# A minibinder for a Caenorhabditis brenneri PAZ domain-containing protein

The target is a PAZ domain-containing protein from Caenorhabditis brenneri.

Target sequence: MEIVRLLDGLKDTYGPLNLTNKYILDVNRALEDLGELRIFHKADGRIETGRIQLSFFDSSRHLGRRHGRMEVLKWYMERGIHLRRPYDRLVYVEGPYRRVYAVEQILII

Starting binder, 78 residues: MSVKELEAEIKALTKYINSGKLTETQEKQLIWVSINFEDVQDDVYPGMDGFLDSPSIVEEGKAKMKKLIEKAKAILAQ

Here is the predicted structure of the unmutated complex.
């Protein structure tokens, strides 16, 4: 099955995704209508099903700064992954952990 | 009130953003509420490493979410 990068699918549908905060809200309403998607994580090969939402924040965001957690950018870097677009908005996958990922690292399957 | 219920409530209150039914000021204020609500959510969910915050941090986060919901209601009542 041909896997489509999430960023490319969104750009083809909605145009540039990184422009304004109010645009993110419109995209998120449309994403909610898609429901649960099967998602492949390039970083570790993990597959999950979930609803997705774009974040207002980028990978330089300090996840869990109140608990000593690392930034998303650093998390990928420690795994040998150097993000090509580190300042694009992140994506949440809804679930018990509501983890956040770089859009370029997610494939829809 | 659960985190999931708080999320549903803020979504209902902010659905009017970009509807054309709000003043420019109301729209800016509700977008600000939405951004801050996301920021607080990071305190009430486990991080990428799977660790939860302490119960006091989680409850403080829920209280902040409720306060943001109250602010959204006030904005819509203007």
């Amino acid at each position: 099955m041909e896997i489509v990068r999430l960023l490319d699918g969104l750009k083809d549908t909605y145009g540039p995704l990184n422009l304004t905060n109010k645009y993110i809200l419109d995209v998120n309403r449309a994403l909610e209508d898609l429901g649960e998607l099967r998602i492949f994580h390039k970083a570790d090969g993990r597959i999950e099903t979930g609803r997705i939402q774009l974040s207002f924040f980028d990978s330089s965001r300090h996840l869990g700064r109140r608990h000593g957690r690392m930034e998303v950018l650093k998390w990928y870097m420690e795994r040998g992954i150097h993000l090509r677009r580190p300042y694009d908005r992140l994506v949440y996958v809804e679930g018990p952990y509501r983890r956040v990922y770089a859009v370029e690292q997610i494939l829809i399957i | 009130m659960s985190v999931k219920e708080l999320e549903a409530e803020i979504k209902a209150l902010t659905k009017y953003i970009n509807s054309g039914k709000l003043t420019e000021t109301q729209e800016k204020q509700l977008i600000w509420v939405s951004i801050n609500f996301e920021d607080v959510q990071d305190d009430v969910y486990p991080g990428m490493d799977g660790f939860l915050d302490s119960p006091s941090i989680v409850e403080e986060g829920k209280a902040k979410m409720k306060k943001l919901i109250e602010k959204a209601k006030a904005i819509l009542a203007q």

The target's site spans a helical region around K22, L25 and E32, a loop carrying S55, F56 and F57, an arginine-rich loop including R65 and R66, and the stretch from Y92 to R99. Every structure and outcome here is computed, and none is measured. Each mutant is made from the running best binder and compared with it.

## Helices 1 and 2

What do I31V, S34D and L52E do together? Predicted binding is greatly reduced, and the mutant has no reliable placement on the target. In the starting binder, I31 rests against target K22, S34 lies against target L25 and F56, and L52 has no lasting contact. An aspartate may be costly beside those hydrophobic residues, but its effect cannot be separated from the others.

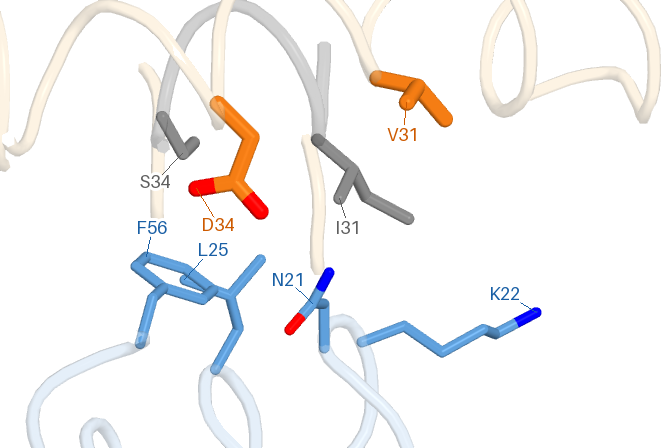
S34D and I31V are laid onto the earlier pose near target K22, L25 and F56, with old side chains gray, new ones orange and target residues blue. Throughout, dashed lines are the polar contacts of just the one model drawn; only those that persist from model to model count as bonds in the text.

How does the combination of E27D, D49L and D53S fare? It is computed to be strongly unfavorable, with no dependable binding arrangement. Binder E27 originally forms a salt bridge with target K22, while D49 and D53 have no steady partners. Shortening E27 could break that bridge, though the loss of negative charge at the other positions may also matter.

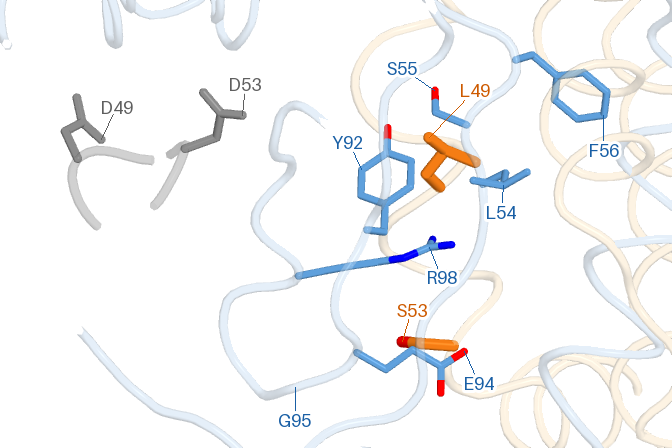
D49L and D53S are overlaid on the earlier pose, with target F56, Y92 and R98.

What happens with D39N, D49M and L52I? Predicted binding is reduced. Neutral N39 still lies against target F57 but loses the salt bridge to target R61. M49 only grazes the target, while I52 meets target R66 and hydrogen-bonds to it through the backbone. The binder shifts, and its N18 loses hold of target D26. These lost polar contacts may outweigh the gains.

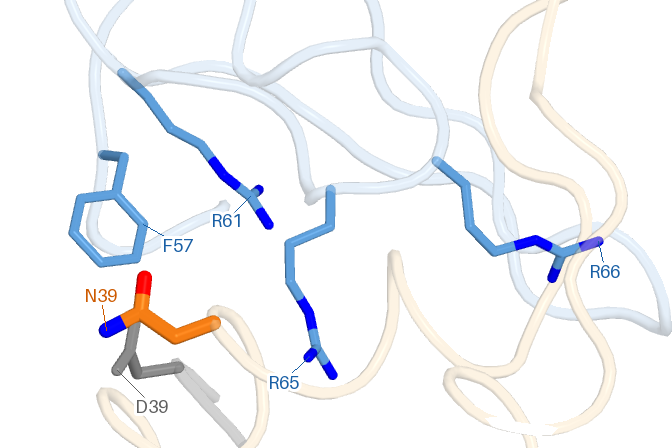
D39N is shown with target F57, R61, R65 and R66.

What is the effect of Y16K? This helix 1 mutation is computed to be unfavorable. Neither side chain has a steady target contact, so any effect is probably indirect. Binder I31 gains hydrophobic contacts, but the salt bridges from binder E7 to target R98 and from binder K11 to target E32 disappear.

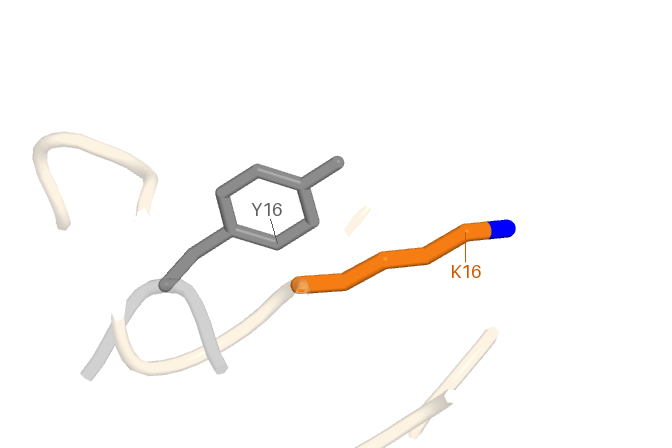
Y16K is shown with the old binder laid onto the new pose and no target residue near enough to draw.

## Helix 2 and the target's loops

How does P46A affect the binder? Predicted binding is improved, and this mutant becomes the running best. The proline lies against target Y97, whereas the alanine only brushes target R65 and R66. The bridge from binder E7 to target R98 is lost, as is the contact of binder M48 with target W75. These changes do not explain the gain, but alanine may suit helix 2 better because proline lacks the backbone NH used in helical hydrogen bonding.

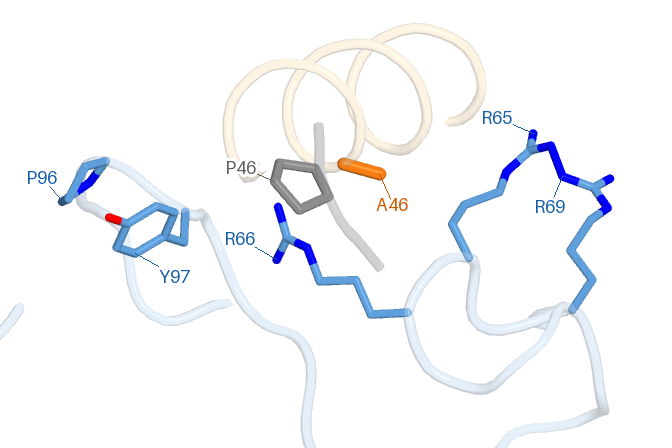
P46A is shown with target R65, R66, P96 and Y97.

What follows from K11H, E38M and D42W? The set is computed to be strongly unfavorable and leaves the complex uncertain. In the running best, K11 pairs with target E32, and E38 hydrogen-bonds to target S55, Y92 and the F56 backbone. D42 hydrogen-bonds to target H62 and Y92 and pairs with target R98. Replacing all these charged groups plausibly dismantles a polar network.

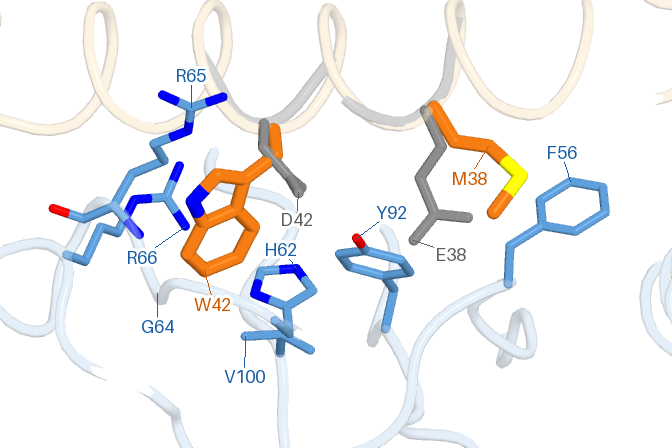
E38M and D42W are overlaid on the earlier pose near target F56, H62 and Y92.

What about S34I, D42Y and D43E? Predicted binding is sharply reduced, and no trustworthy docking emerges. Binder S34 sits against target F56, while the aspartates pair with target arginines: D42 with R98, and D43 with R65 and R69. Tyrosine removes a charge and glutamate moves one outward, either of which could disturb this pairing.

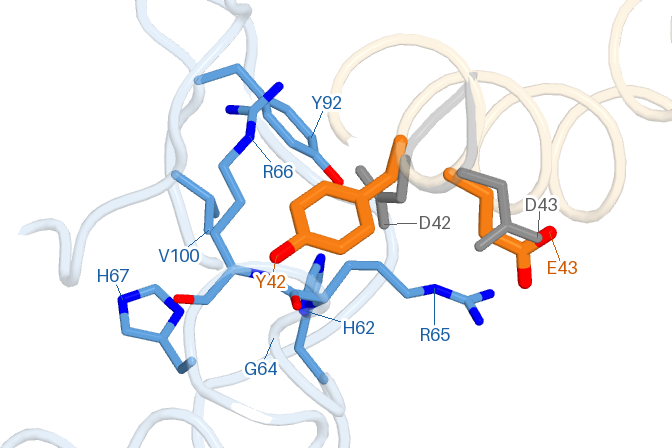
D42Y and D43E are overlaid on the earlier pose near target H62, R65, R66 and Y92.

What does D49E do by itself? It is computed to be highly unfavorable, with the binder's position left unresolved. In the running best, D49 forms salt bridges with target R66 and R99. Glutamate keeps the charge and adds only a methylene group, so the contacts offer no clear explanation for so large a drop.

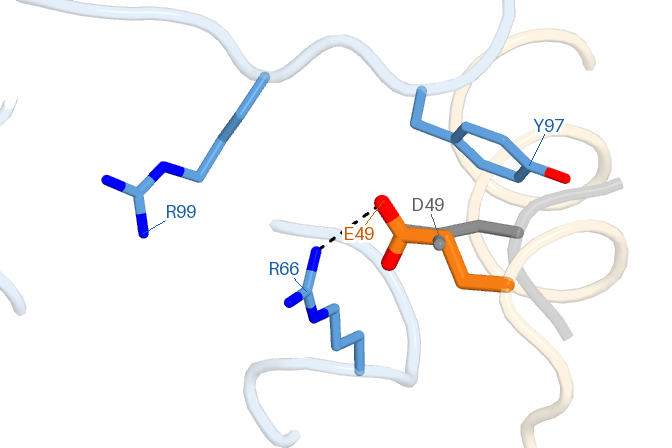
D49E is shown with target R66, Y97 and R99.

Where does A46S lead? Predicted binding is reduced. Where alanine lightly touches target R65 and R66, serine settles against R66 and makes a backbone hydrogen bond to target H67. The binder moves, however, and its D39 loses a salt bridge to target R65. Like proline, serine is less suited to a helix than alanine, which may contribute.

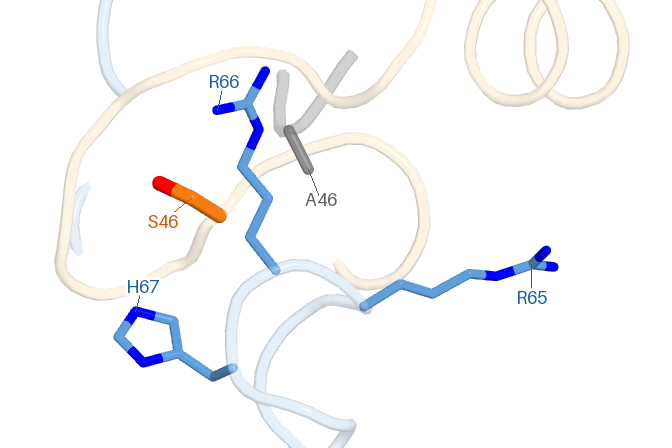
A46S is shown with target R65, R66 and H67.

How do I31L, D42Y and Y45W perform? Together they are computed to be strongly unfavorable. L31 keeps target N21 and K22 and adds F56. Y42 trades the aspartate's polar bonds for contact with target L63 and V100. W45 keeps target R98 and gains Y92, but loses P96, Y97 and a backbone hydrogen bond to R66. Binder D39 and D43 also lose their bridges to target R65. The added bulk appears not to repay these losses.

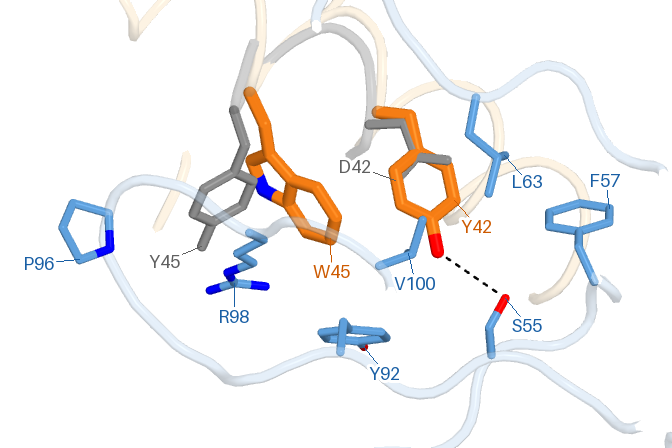
D42Y and Y45W are shown with target L63, Y92, P96, R98 and V100.

## Around target F56, K22 and R98

What comes of S34M? Predicted binding is essentially unchanged, so the running best stays. Methionine lies against target F56 just as serine does, and binder N18 gains a hydrogen bond to target K22. There seems to be room for a flexible hydrophobic side chain here, but little reward.

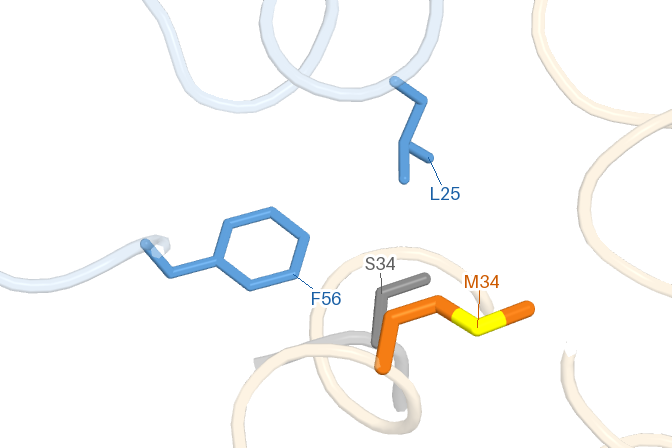
S34M is shown with target L25 and F56.

What is the result of N18E, D43E and M48V? Predicted binding is greatly reduced, and the model finds no convincing complex. Binder N18 hydrogen-bonds to target D26 and the K22 backbone, D43 pairs with target R65 and R69, and M48 has no steady partner. Glutamate at 18 cannot donate those hydrogen bonds and might repel D26, although the mutant does not isolate that effect.

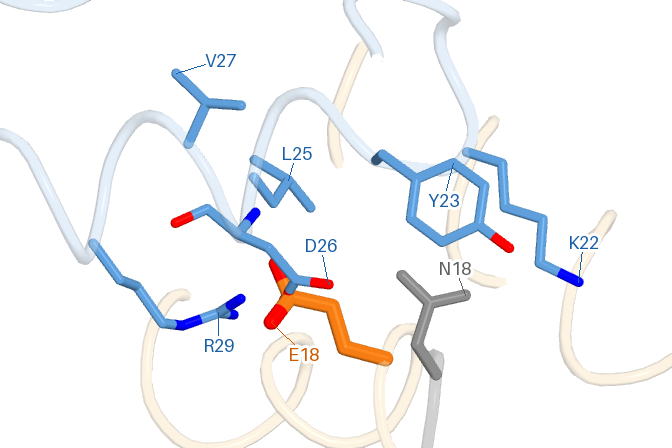
N18E is overlaid on the earlier pose near target K22, Y23 and D26.

How does Q41Y turn out? It is computed to be very unfavorable, with no reliable bound position. Binder Q41 lies along target R98 and hydrogen-bonds to it. A rigid aromatic ring may fit poorly in the space that the flexible amide occupies.

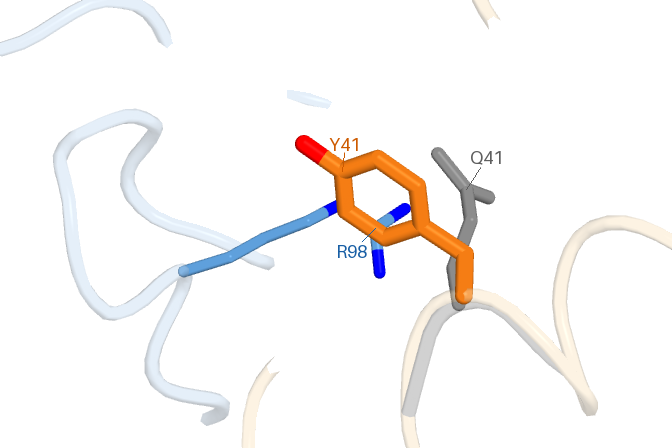
Q41Y is overlaid on the earlier pose beside target R98.

## The binder's loops and the face of helix 2

What does L52D do? It is computed to be favorable and joins A46 in the running best. In the loop after helix 2, leucine only skims target R65, while aspartate forms a salt bridge with target R69. The gain probably comes from giving this positive region a complementary charge.

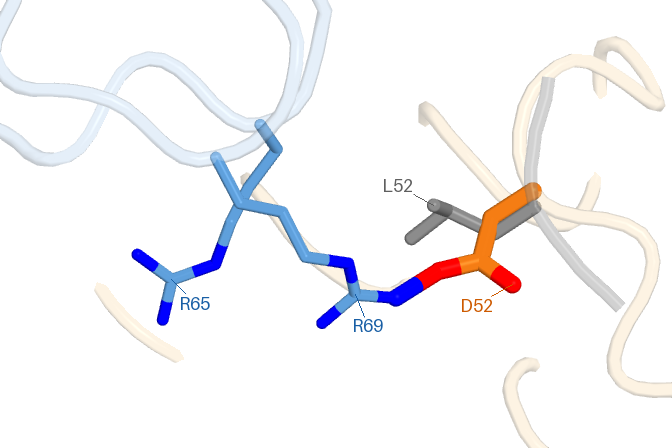
L52D is shown with target R65 and R69.

How do N18I, E38M and F51I fare? Predicted binding is sharply reduced, and the binder's placement becomes uncertain. The new side chains cannot reproduce the hydrogen bonds from N18 to target K22 and D26, or from E38 to target S55, F56 and Y92. F51I also removes an aromatic ring lying against target R66. Any of these could contribute.

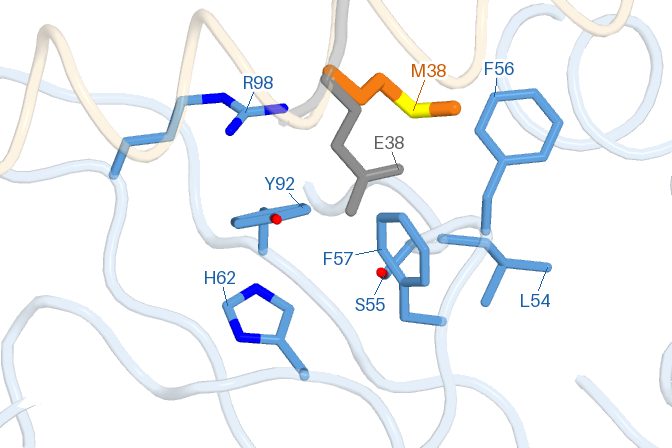
E38M is overlaid on the earlier pose near target S55, F56, F57 and Y92.

What happens with I17V, D39E and D49E? Predicted binding is improved, and all three mutations enter the running best. V17 nestles against target L25, which isoleucine only grazes. E39 gives up a bridge to target R65 and rests on F57. E49 keeps target R66 and Y97 and adds a bridge to R99. Binder D42 also leaves target H62 and Y92 to pair with R66.

No single mutation can take the credit. D49E alone is strongly unfavorable in the earlier design, so its effect appears to depend on the accompanying mutations, the presence of D52, or both.

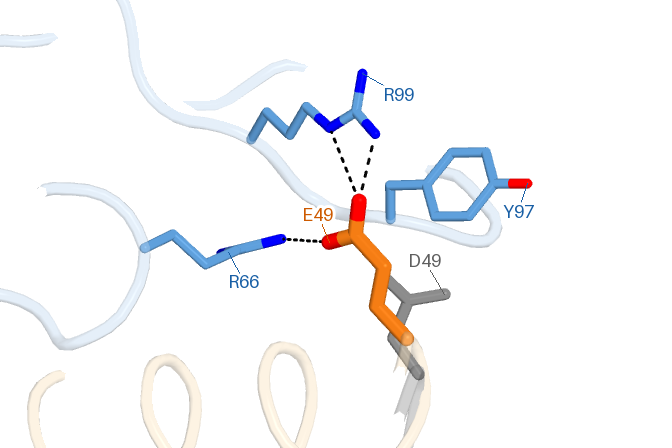
D49E is shown with target R66, Y97 and R99.

What about S34M, F51E and K71Q? This combination is computed to be unfavorable. M34 keeps target F56 but loses L25, and E51 makes only glancing contact with target R66, which the phenylalanine lies against. Position 71, in helix 3, has no steady contact either way. Since S34M alone is neutral in an earlier design, losing the ring is a plausible but unproven cause.

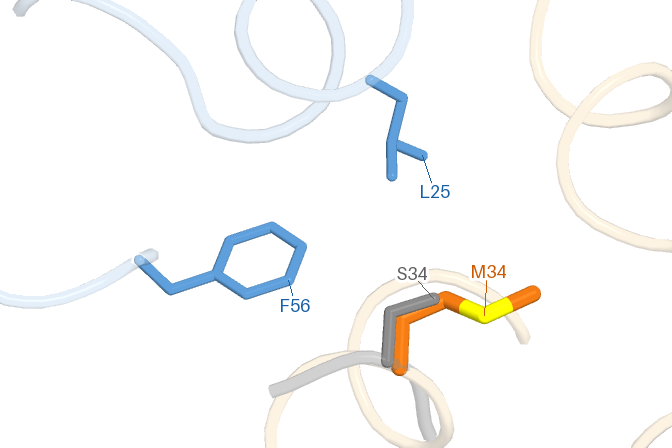
S34M is shown with target L25 and F56.

What is the effect of E38D? Predicted binding is greatly reduced, with no dependable model of the complex. Binder E38 hydrogen-bonds to target S55, Y92 and the F56 backbone while lying against F57. Aspartate has the same charge but is shorter, which suggests that reach matters here.

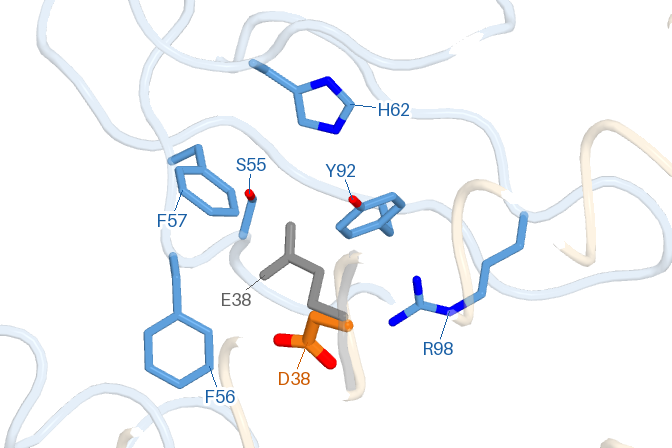
E38D is overlaid on the earlier pose near target S55, F56, F57 and Y92.

## What this target wants from a binder

The overall best design carries I17V, D39E, P46A, D49E and L52D. Its interface is confidently modelled, and its predicted binding is greatly improved over the start.

Final binder: MSVKELEAEIKALTKYVNSGKLTETQEKQLIWVSINFEEVQDDVYAGMEGFDDSPSIVEEGKAKMKKLIEKAKAILAQ

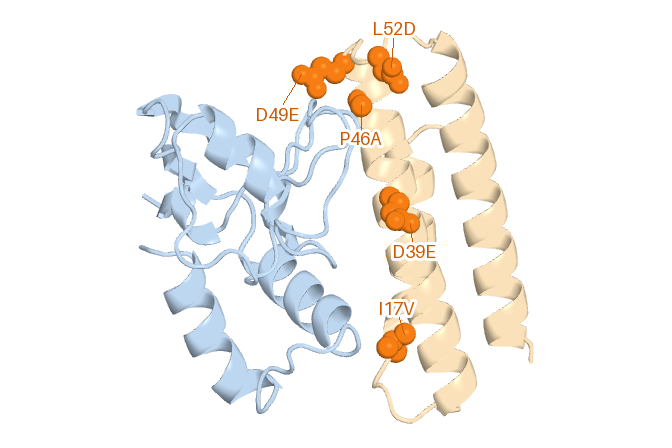
The final complex shows the target in pale blue and the binder in pale orange, with side chains that differ from the start as orange spheres.

The predictions favor a full-length glutamate at binder position 38, reaching target S55, Y92 and the F56 backbone. They also favor glutamine over tyrosine at 41, and alanine over proline or serine at 46.

Facing the target's arginines, they favor an acidic surface. In the final model, binder D42 pairs with R66, D43 and D52 with R65, and E49 with R66 and R99, although glutamate at 49 is tolerated only in some sequence contexts.

Binder V17, I31 and I35 supply hydrophobic contact around target L25, K22, F56 and F57, while aromatic Y45 and F51 lie against target P96 to R98 and R66, respectively. Binder N18 provides an amide for target K22 and D26, and K11 a positive charge for target E32. Position 34 accepts serine or methionine.

The predictions argue against shortening E38 or replacing Y16 with lysine. With less certainty, because these mutations come only in combinations, they also discourage replacing N18 or F51 and putting a bulky aromatic at 42.